The target was a HEAT repeat domain-containing protein from Photobacterium.

Target sequence: MESKQAVSLMQTLLVNLLQQRQWSAAAPIAKWLSVNGDEAACALCPQIYNHLSLFDEALQALAMVPINMRRQPVVRRAEAVTLFELGYPQLAKEVLLSAVSGDYRELAA

Starting nanobody binder, numbered sequentially along the chain: QLQLVESGGGLVQAGGSMRLSCAASRNIYPYYVGWHRQAPGKQRELVAKIFAKSTYYADSVKGRFTISRDNTKNTVYLQMNSLKVEDTAVYYCAASLSSSGKVYWGQGTQVTVSS

In silico complex, binder last:
Amino acid sequence: MESKQAVSLMQTLLVNLLQQRQWSAAAPIAKWLSVNGDEAACALCPQIYNHLSLFDEALQALAMVPINMRRQPVVRRAEAVTLFELGYPQLAKEVLLSAVSGDYRELAA
Amino acid sequence: QLQLVESGGGLVQAGGSMRLSCAASRNIYPYYVGWHRQAPGKQRELVAKIFAKSTYYADSVKGRFTISRDNTKNTVYLQMNSLKVEDTAVYYCAASLSSSGKVYWGQGTQVTVSS
């Protein structure tokens, strides 16, 4: 079980790095926090990868965001950016405009 | 919008193999894609899904079924080996973007496993 002090230090470091726009340094910290159960850090990974122009990695990170957080604006905007940069502008528009429907939770989980 | 068409279903003897195909009308790469099945009188259940470089399988099919994707053909496959009578169902392909609430479904293909 990871130390609560280690998680807290990494969360503080992540916030500081994001404020300084140090995306390359932020990425491994956000990933480490994600593996250690930090859902907020997991939700930030897609946008961090987008700033690094790692769009395939951003798509993979989007798939790992907990289902209860996927509708958050930061995640939706990150997916739209990822889709646009991968060459799918109509899908980027769909993500920004769509409403929740159907079996979303079962498929996405 | 995205259209999904399943094919490859039919009648097969227990112990046999079958491969289902899900052809997409557009590039499939950015989507979660899953295979679901619905047996008579039962609720639809997730069988397998593929997203990015990762796969998932329901316990009831693990080791027997394999999901794969060919992005050049915009097609997702479900290879089903060691089929059991319990695998008899209508199989549906479904696709969704990660943060979209919209799920695209195919019309389904019947798989019937006889003893």
């Amino acid at each position: 079980m990871e130390s609560k002090q280690a998680v807290s230090l990494m969360q503080t470091l992540l916030v500081n790095l994001l404020q300084q726009r140090q995306w390359s340094a932020a990425a491994p910290i956000a990933k480490w926090l994600s593996v250690n159960g930090d859902e907020a850090a997991c939700a930030l990974c897609p946008q961090i990868y987008n700033h690094l122009s790692l769009f395939d990695e951003a798509l993979q990170a989007l798939a790992m965001v907990p289902i209860n957080m996927r509708r958050q604006p930061v995640v939706r905007r990150a997916e739209a950016v990822t889709l646009f940069e991968l060459g799918y502008p109509q899908l980027a528009k769909e993500v920004l405009l769509s409403a929740v429907s159907g079996d979303y939770r079962e498929l996405a989980a | 919008q995205l259209q999904l068409v399943e094919s490859g279903g039919g009648l097969v003897q227990a112990g046999g193999s079958m491969r289902l195909s899900c052809a997409a009308s557009r590039n499939i790469y950015p989507y979660y894609v899953g295979w679901h099945r619905q047996a008579p009188g039962k609720q639809r259940e997730l069988v397998a899904k593929i997203f990015a470089k990762s796969t998932y399988y329901a316990d009831s099919v693990k080791g027997r079924f394999t999901i794969s994707r060919d992005n050049t053909k915009n097609t997702v496959y479900l290879q089903m080996n060691s089929l059991k009578v319990e695998d008899t169902a209508v199989y549906y392909c479904a696709a969704s973007l990660s943060s979209s609430g919209k799920v695209y479904w195919g019309q389904g293909t019947q798989v019937t496993v006889s003893s």

All structures and effects on binding described here were computed predictions, not measurements.

## Mutant 1

F51S/A94V/K102T was predicted to be affinity-neutral. In the binder's CDR2, F51 had rested against target A63 and M64, whereas the small serine only grazed that helix. Binder V94 and H36 gained contacts with target L107, and position 102 contributed little before or after. Losses and gains may have cancelled, and the starting design remained the parent sequence.

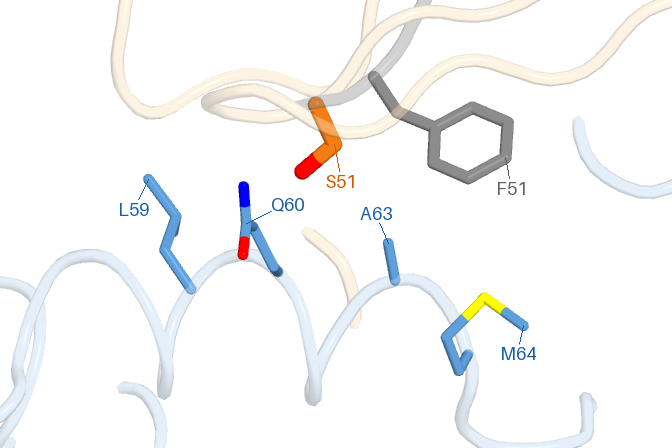
F51S beside target L59, A63 and M64, with the old side chain gray, the new one orange and target residues blue. Here and below, any dashes link polar atoms that lie close in one sampled model; some don't hold up in repeat predictions, and the text doesn't count them.

## Mutant 2

For predicted binding to the target, F51L/S98I/G101D was beneficial. In CDR3, I98 kept the backbone hydrogen bond to target E79 and the contact with L62 while also reaching R70, and D101 formed a salt bridge with target R71. Binder L51 lay against target L59 and A63. Added nonpolar contact and charge pairing could both have helped, and all three substitutions entered the parent sequence.

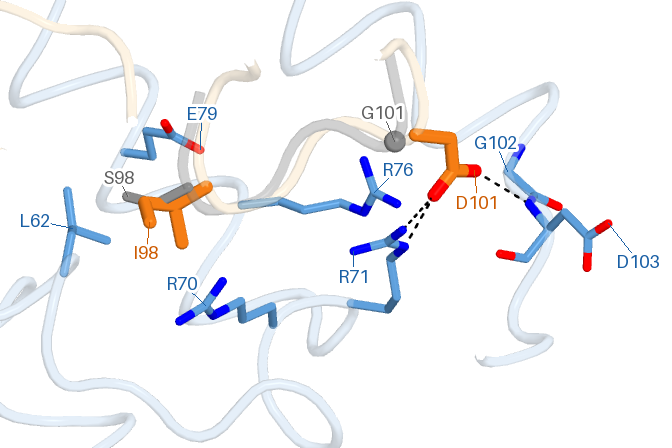
G101D and S98I with target L62, R70, R71 and E79.

## Mutant 3

S99L made the binder far less sticky toward the target in the prediction. Binder S99 had hydrogen-bonded to target R76 and E79 through its backbone, and to E79 through its hydroxyl. Leucine touched target R70 and E79 but made none of these bonds, and the binder shifted, losing contacts in all three CDRs. This polar site appeared to need a small hydrogen-bond donor.

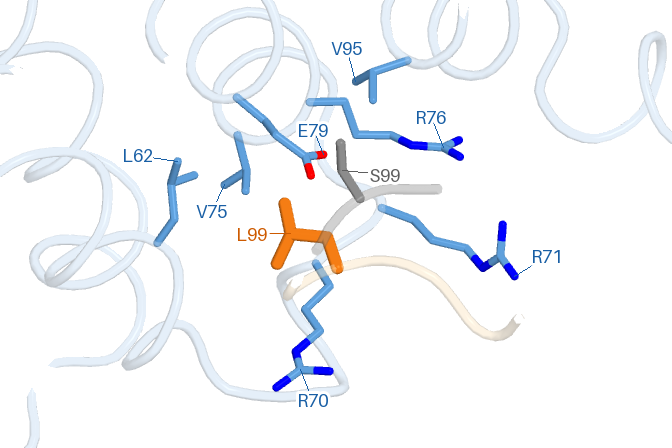
S99L among target R70, R76 and E79.

## Mutant 4

Predicted binding by the N27F/I98V/D101H mutant surpassed that of the parent sequence. In CDR1, F27 offered target Y88 an aromatic partner in place of an amide. V98 preserved the isoleucine's contacts, while H101 stayed against target R71 and exchanged the salt bridge for a hydrogen bond to target E106. Binder Y32 also regained contact with target A63. No single substitution could be credited, and all three were carried forward.

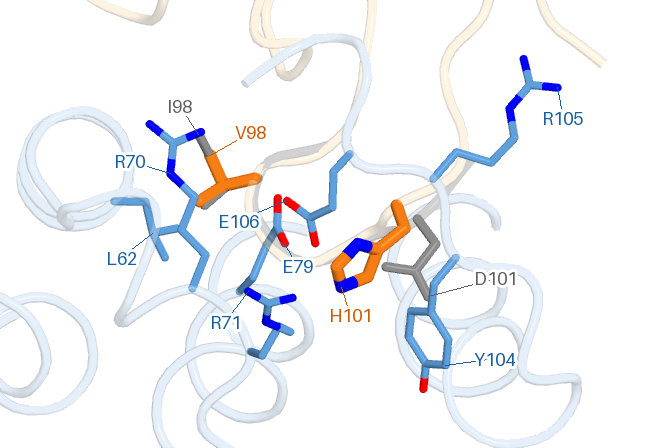
D101H and I98V with target L62, R70, R71 and E106.

## Mutant 5

Y29N/Y31A/S99T was predicted to be strongly affinity-reducing. In the parent sequence, Y29 had hydrogen-bonded to target D56 and leaned on L59 and Y88, Y31 had covered target L91, and S99 had engaged target R76 and E79. The mutant could not be placed reliably, so its contacts were unknown. Removing two aromatic rings or crowding position 99 could each have been responsible.

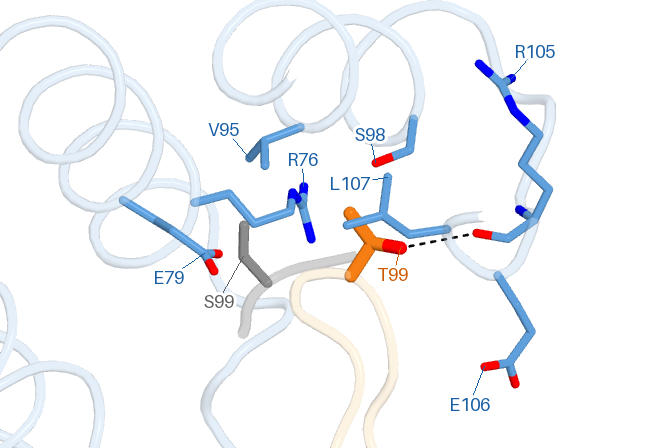
S99T with target R76, E79 and V95.

## Mutant 6

For modelled binding, H101G was inconsequential. Glycine gave up the histidine's contacts with target R71 and E106 and only brushed target D103 and Y104, while binder L46 picked up target A109. The histidine therefore seemed dispensable, a reminder that a visible hydrogen bond need not add much. The parent sequence kept H101.

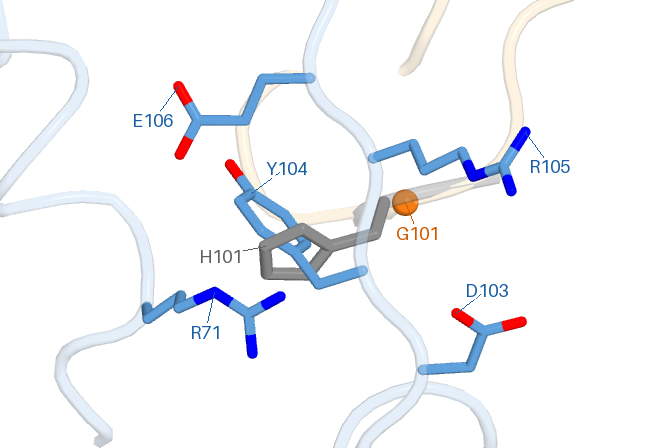
H101G near target R71, D103, Y104 and E106.

## Mutant 7

Y32F/L51V/S54T was expected to leave the binder less sticky. Lacking a hydroxyl, F32 lost the hydrogen bond to the backbone of target A63, and it touched target L62 in place of R70. The shorter V51 no longer reached target L59. A new hydrogen bond from T54 to target Q60 apparently did not make up for these losses.

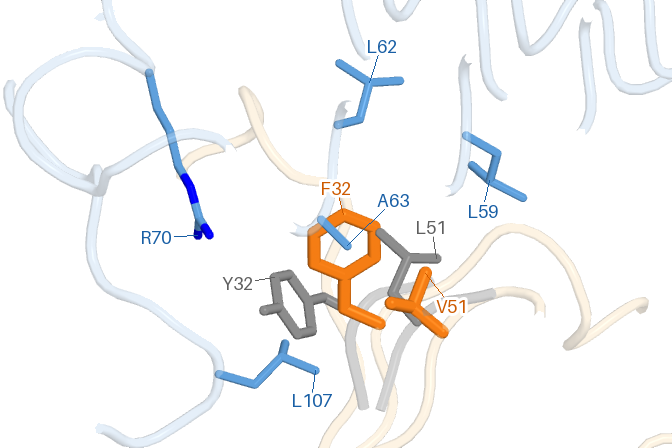
Y32F and L51V with target L59, L62, A63 and R70.

## Mutant 8

Computed binding by the Y32E mutant exceeded that of the parent sequence. This CDR1 tyrosine had contacted target A63 and R70, whereas glutamate left A63 and formed a salt bridge with R70. Binder Y104 also gained a hydrogen bond to target E94. As a lone substitution, Y32E suggested that pairing with the arginine's charge was worth more than the ring's contacts. It joined the parent sequence.

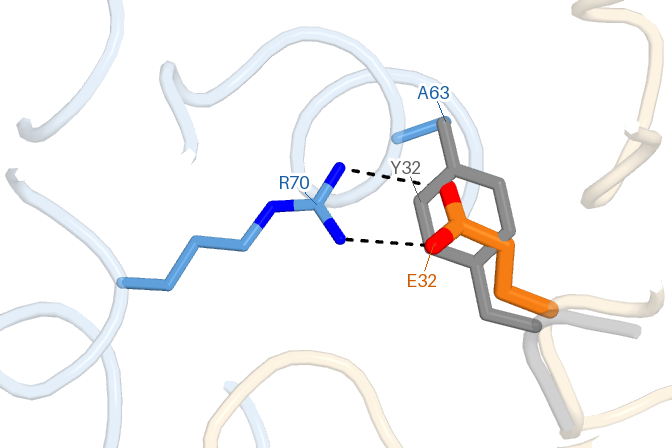
Y32E beside target A63 and R70.

## Mutant 9

L51F/K53S/S54V was computed to be sharply affinity-reducing. Binder K53 and S54 had both made backbone hydrogen bonds to target Q60, and these gave way to a side-chain bond from S53. F51 added target L62 and V54 met target A63 and M64, but binder L97 lost target L83. The extra nonpolar contact may have come at the cost of how the loops were seated.

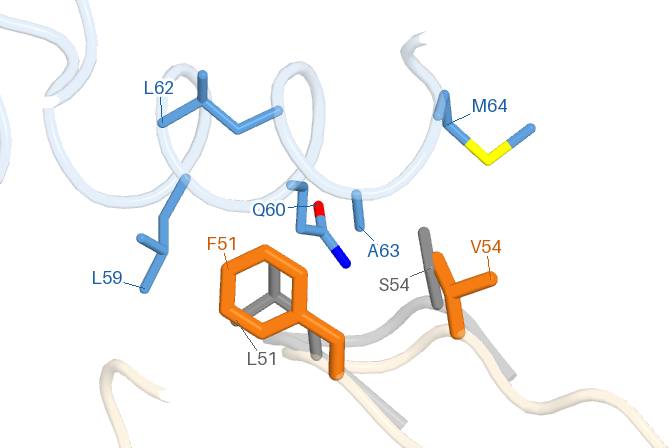
L51F and S54V along target L59, Q60, L62, A63 and M64.

## Mutant 10

For predicted binding, V98D was very harmful. Valine had nestled against target L62 and R70, with its backbone bonded to E79. No dependable arrangement emerged for the mutant. A plausible reason was that aspartate put a charge beside a leucine and near the acidic E79, which even the neighboring arginine could not offset.

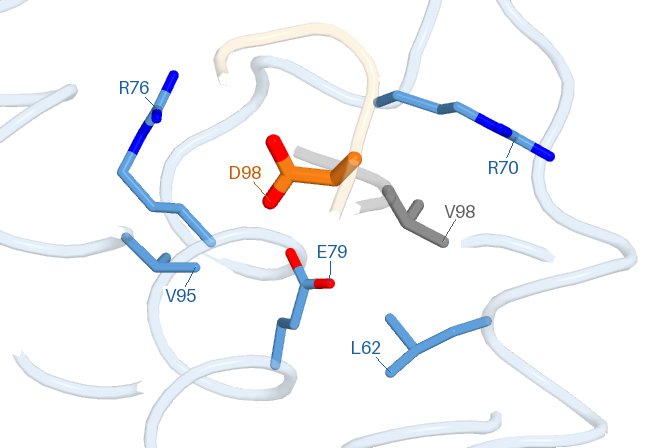
V98D laid onto the parent sequence's pose, with target L62, R70 and E79.

## Mutant 11

F27M/A52L/S54R rendered the modelled binder much less sticky. M27 kept target Y88 but lost L91, and L52 touched the same target residues as alanine had, L59 and Q60. R54 lay across target A63 and M64, while both CDR2 backbone bonds to Q60 disappeared. Added bulk may have displaced CDR2, although the change in CDR1 could also have mattered.

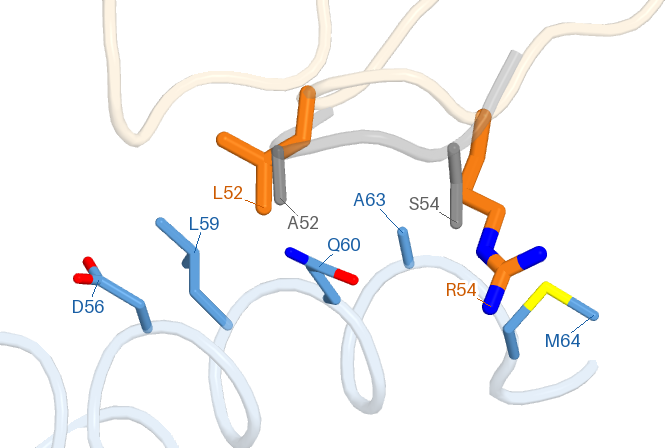
A52L and S54R with target L59, Q60, A63 and M64.

## Mutant 12

Predicted binding by the L51F/A52V/K53G mutant trailed far behind that of the parent sequence. F51 and V52 retained their predecessors' partners among target L59, Q60 and A63. G53, however, made no lasting contact, and binder S54 also lost its backbone bond to Q60. Two larger side chains beside a flexible glycine may have unsettled the turn.

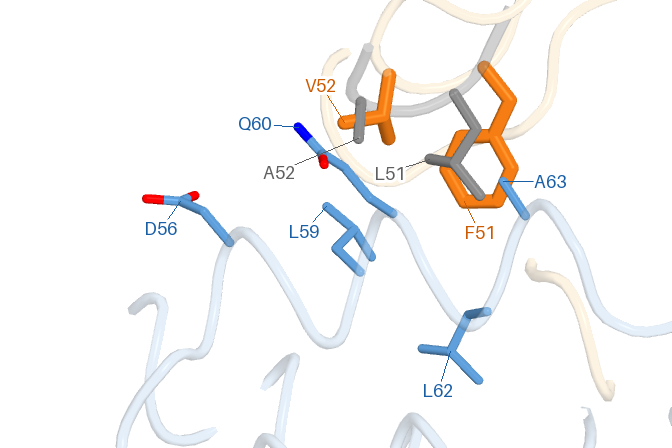
L51F and A52V with target L59, Q60 and A63.

## Mutant 13

The prediction for L51I/S99D/S100N was a large drop in affinity. I51 kept the leucine's contacts and N100 stayed peripheral. D99 lost the backbone bond to target R76 and brought a negative charge close to target E79, where serine had donated a hydrogen bond. Repulsion was a likely contributor, though the CDR2 backbone bonds to target Q60 vanished too.

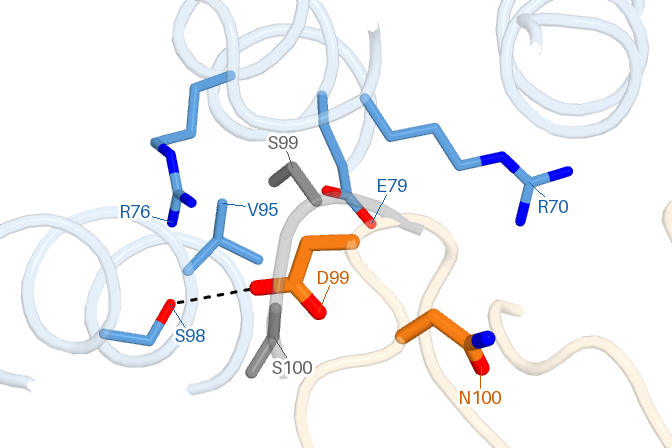
S99D and S100N near target R70, R76 and E79.

## Mutant 14

For computed binding, V98W was severely detrimental. Tryptophan kept the valine's contacts, reached target I67 and hydrogen-bonded to the backbone of target L62. Elsewhere, binder E32 lost its salt bridge with target R70, and binder Y104 its bond to target E94. The large ring seemed to gain local contacts by disturbing more useful ones.

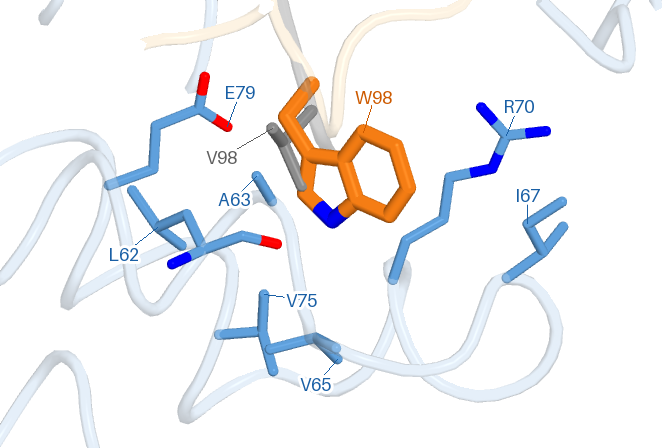
V98W among target L62, I67, R70 and E79.

## Mutant 15

P30L/V98I/Y104R was predicted to make the binder far less sticky. L30 added target L83 to the proline's contacts with Y88 and L91, I98 matched valine's contacts, and R104 formed a salt bridge with target E94. However, binder Y29 lost its bond to target D56, and binder L51 and A52 came away from target L59. Replacing the rigid proline may have reshaped CDR1.

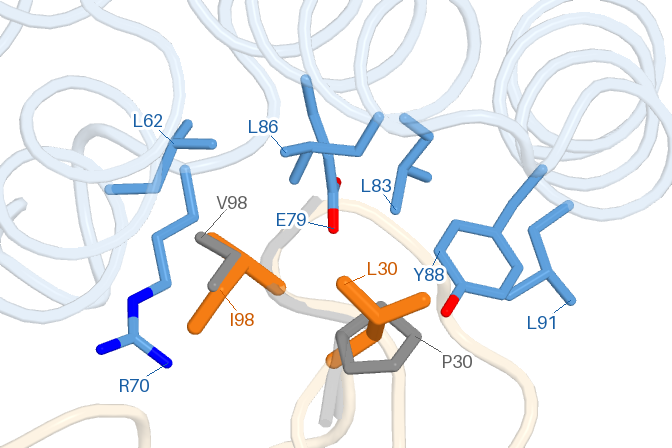
P30L and V98I with target L62, R70, L83, Y88 and L91.

## Mutant 16

Modelled binding by the P30L/S54H/V98I mutant fell far short of the parent sequence's. L30 again reached target L83, and binder Y29 again lost its bond to target D56. H54 spread over target Q60, A63 and M64 as binder K53 lost its bond to Q60. Because I98 kept its usual contacts and had served in an earlier parent sequence, suspicion fell on P30L, though it was never tested alone.

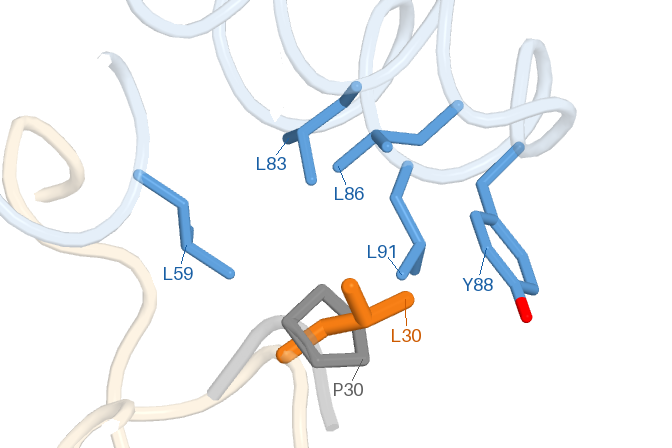
P30L beside target L83, L86, Y88 and L91.

## Mutant 17

K49Y was predicted to be affinity-reducing. Binder K49, in CDR2, had sat near the similarly charged target R70, and tyrosine removed that apparent repulsion without making a stable contact of its own. The contacts did not explain the decline.

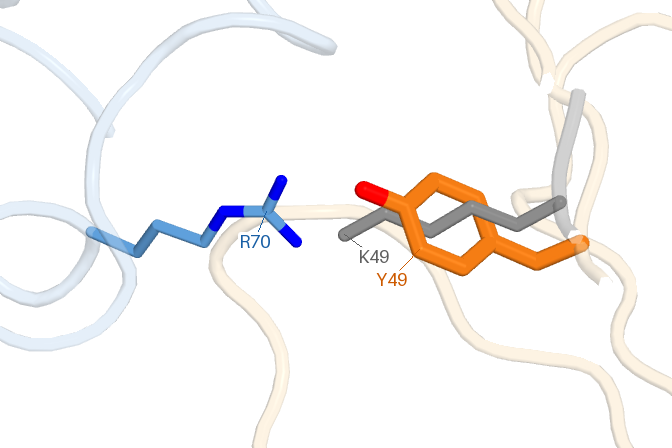
K49Y near target R70.

## Mutant 18

For expected binding, P30K was highly damaging. Proline had fitted against target Y88 and L91, and the mutant had no trustworthy placement. A flexible, charged lysine probably suited neither this hydrophobic patch nor the shape of CDR1, and the parent sequence stayed unchanged.

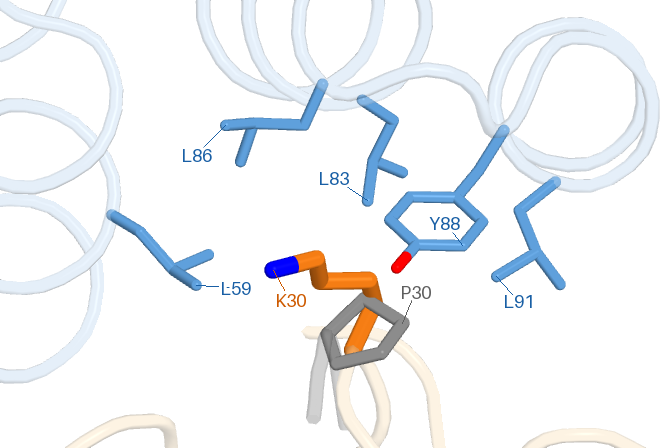
P30K with target L83, Y88 and L91.

## What the predictions favored

The best design was mutant 8, which carried N27F/Y32E/F51L/S98V/G101H relative to the start. It was predicted to bind far better than the starting nanobody, with a confidently modelled interface.

Final sequence: QLQLVESGGGLVQAGGSMRLSCAASRFIYPYEVGWHRQAPGKQRELVAKILAKSTYYADSVKGRFTISRDNTKNTVYLQMNSLKVEDTAVYYCAASLVSSHKVYWGQGTQVTVSS

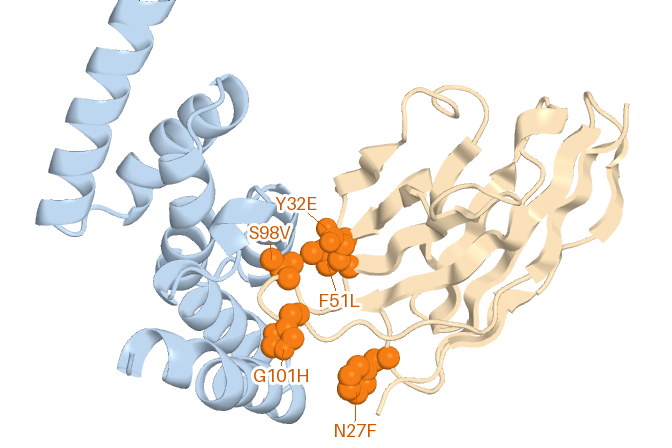
The whole final complex, with the target pale blue, the binder pale orange and side chains that differ from the start as orange spheres.

The predictions favored covering the target's hydrophobic patch of L83, Y88, L91 and V95 with aromatic or nonpolar residues, here binder F27, P30, Y31 and L97. Around that patch they favored matched polar partners: glutamate at binder 32 for target R70, and serine at binder 99 for target R76 and E79. Binder Y29 and Y104 added hydrogen bonds to target D56 and E94.

Binder position 98 did best with a modest branched side chain, valine or isoleucine, against target L62 and R70. In CDR2, the favored combination was L51 with small residues at 52 and 54, leaving the backbone free to bond with target Q60. Binder position 101 accepted histidine or glycine about equally.

The changes to avoid in the binder were an acidic or very bulky residue at 98, replacement of S99, P30 or K49, and combinations that enlarged CDR2 side chains. Extra contacts at one position repeatedly failed to improve predicted binding when hydrogen bonds or a salt bridge were lost elsewhere.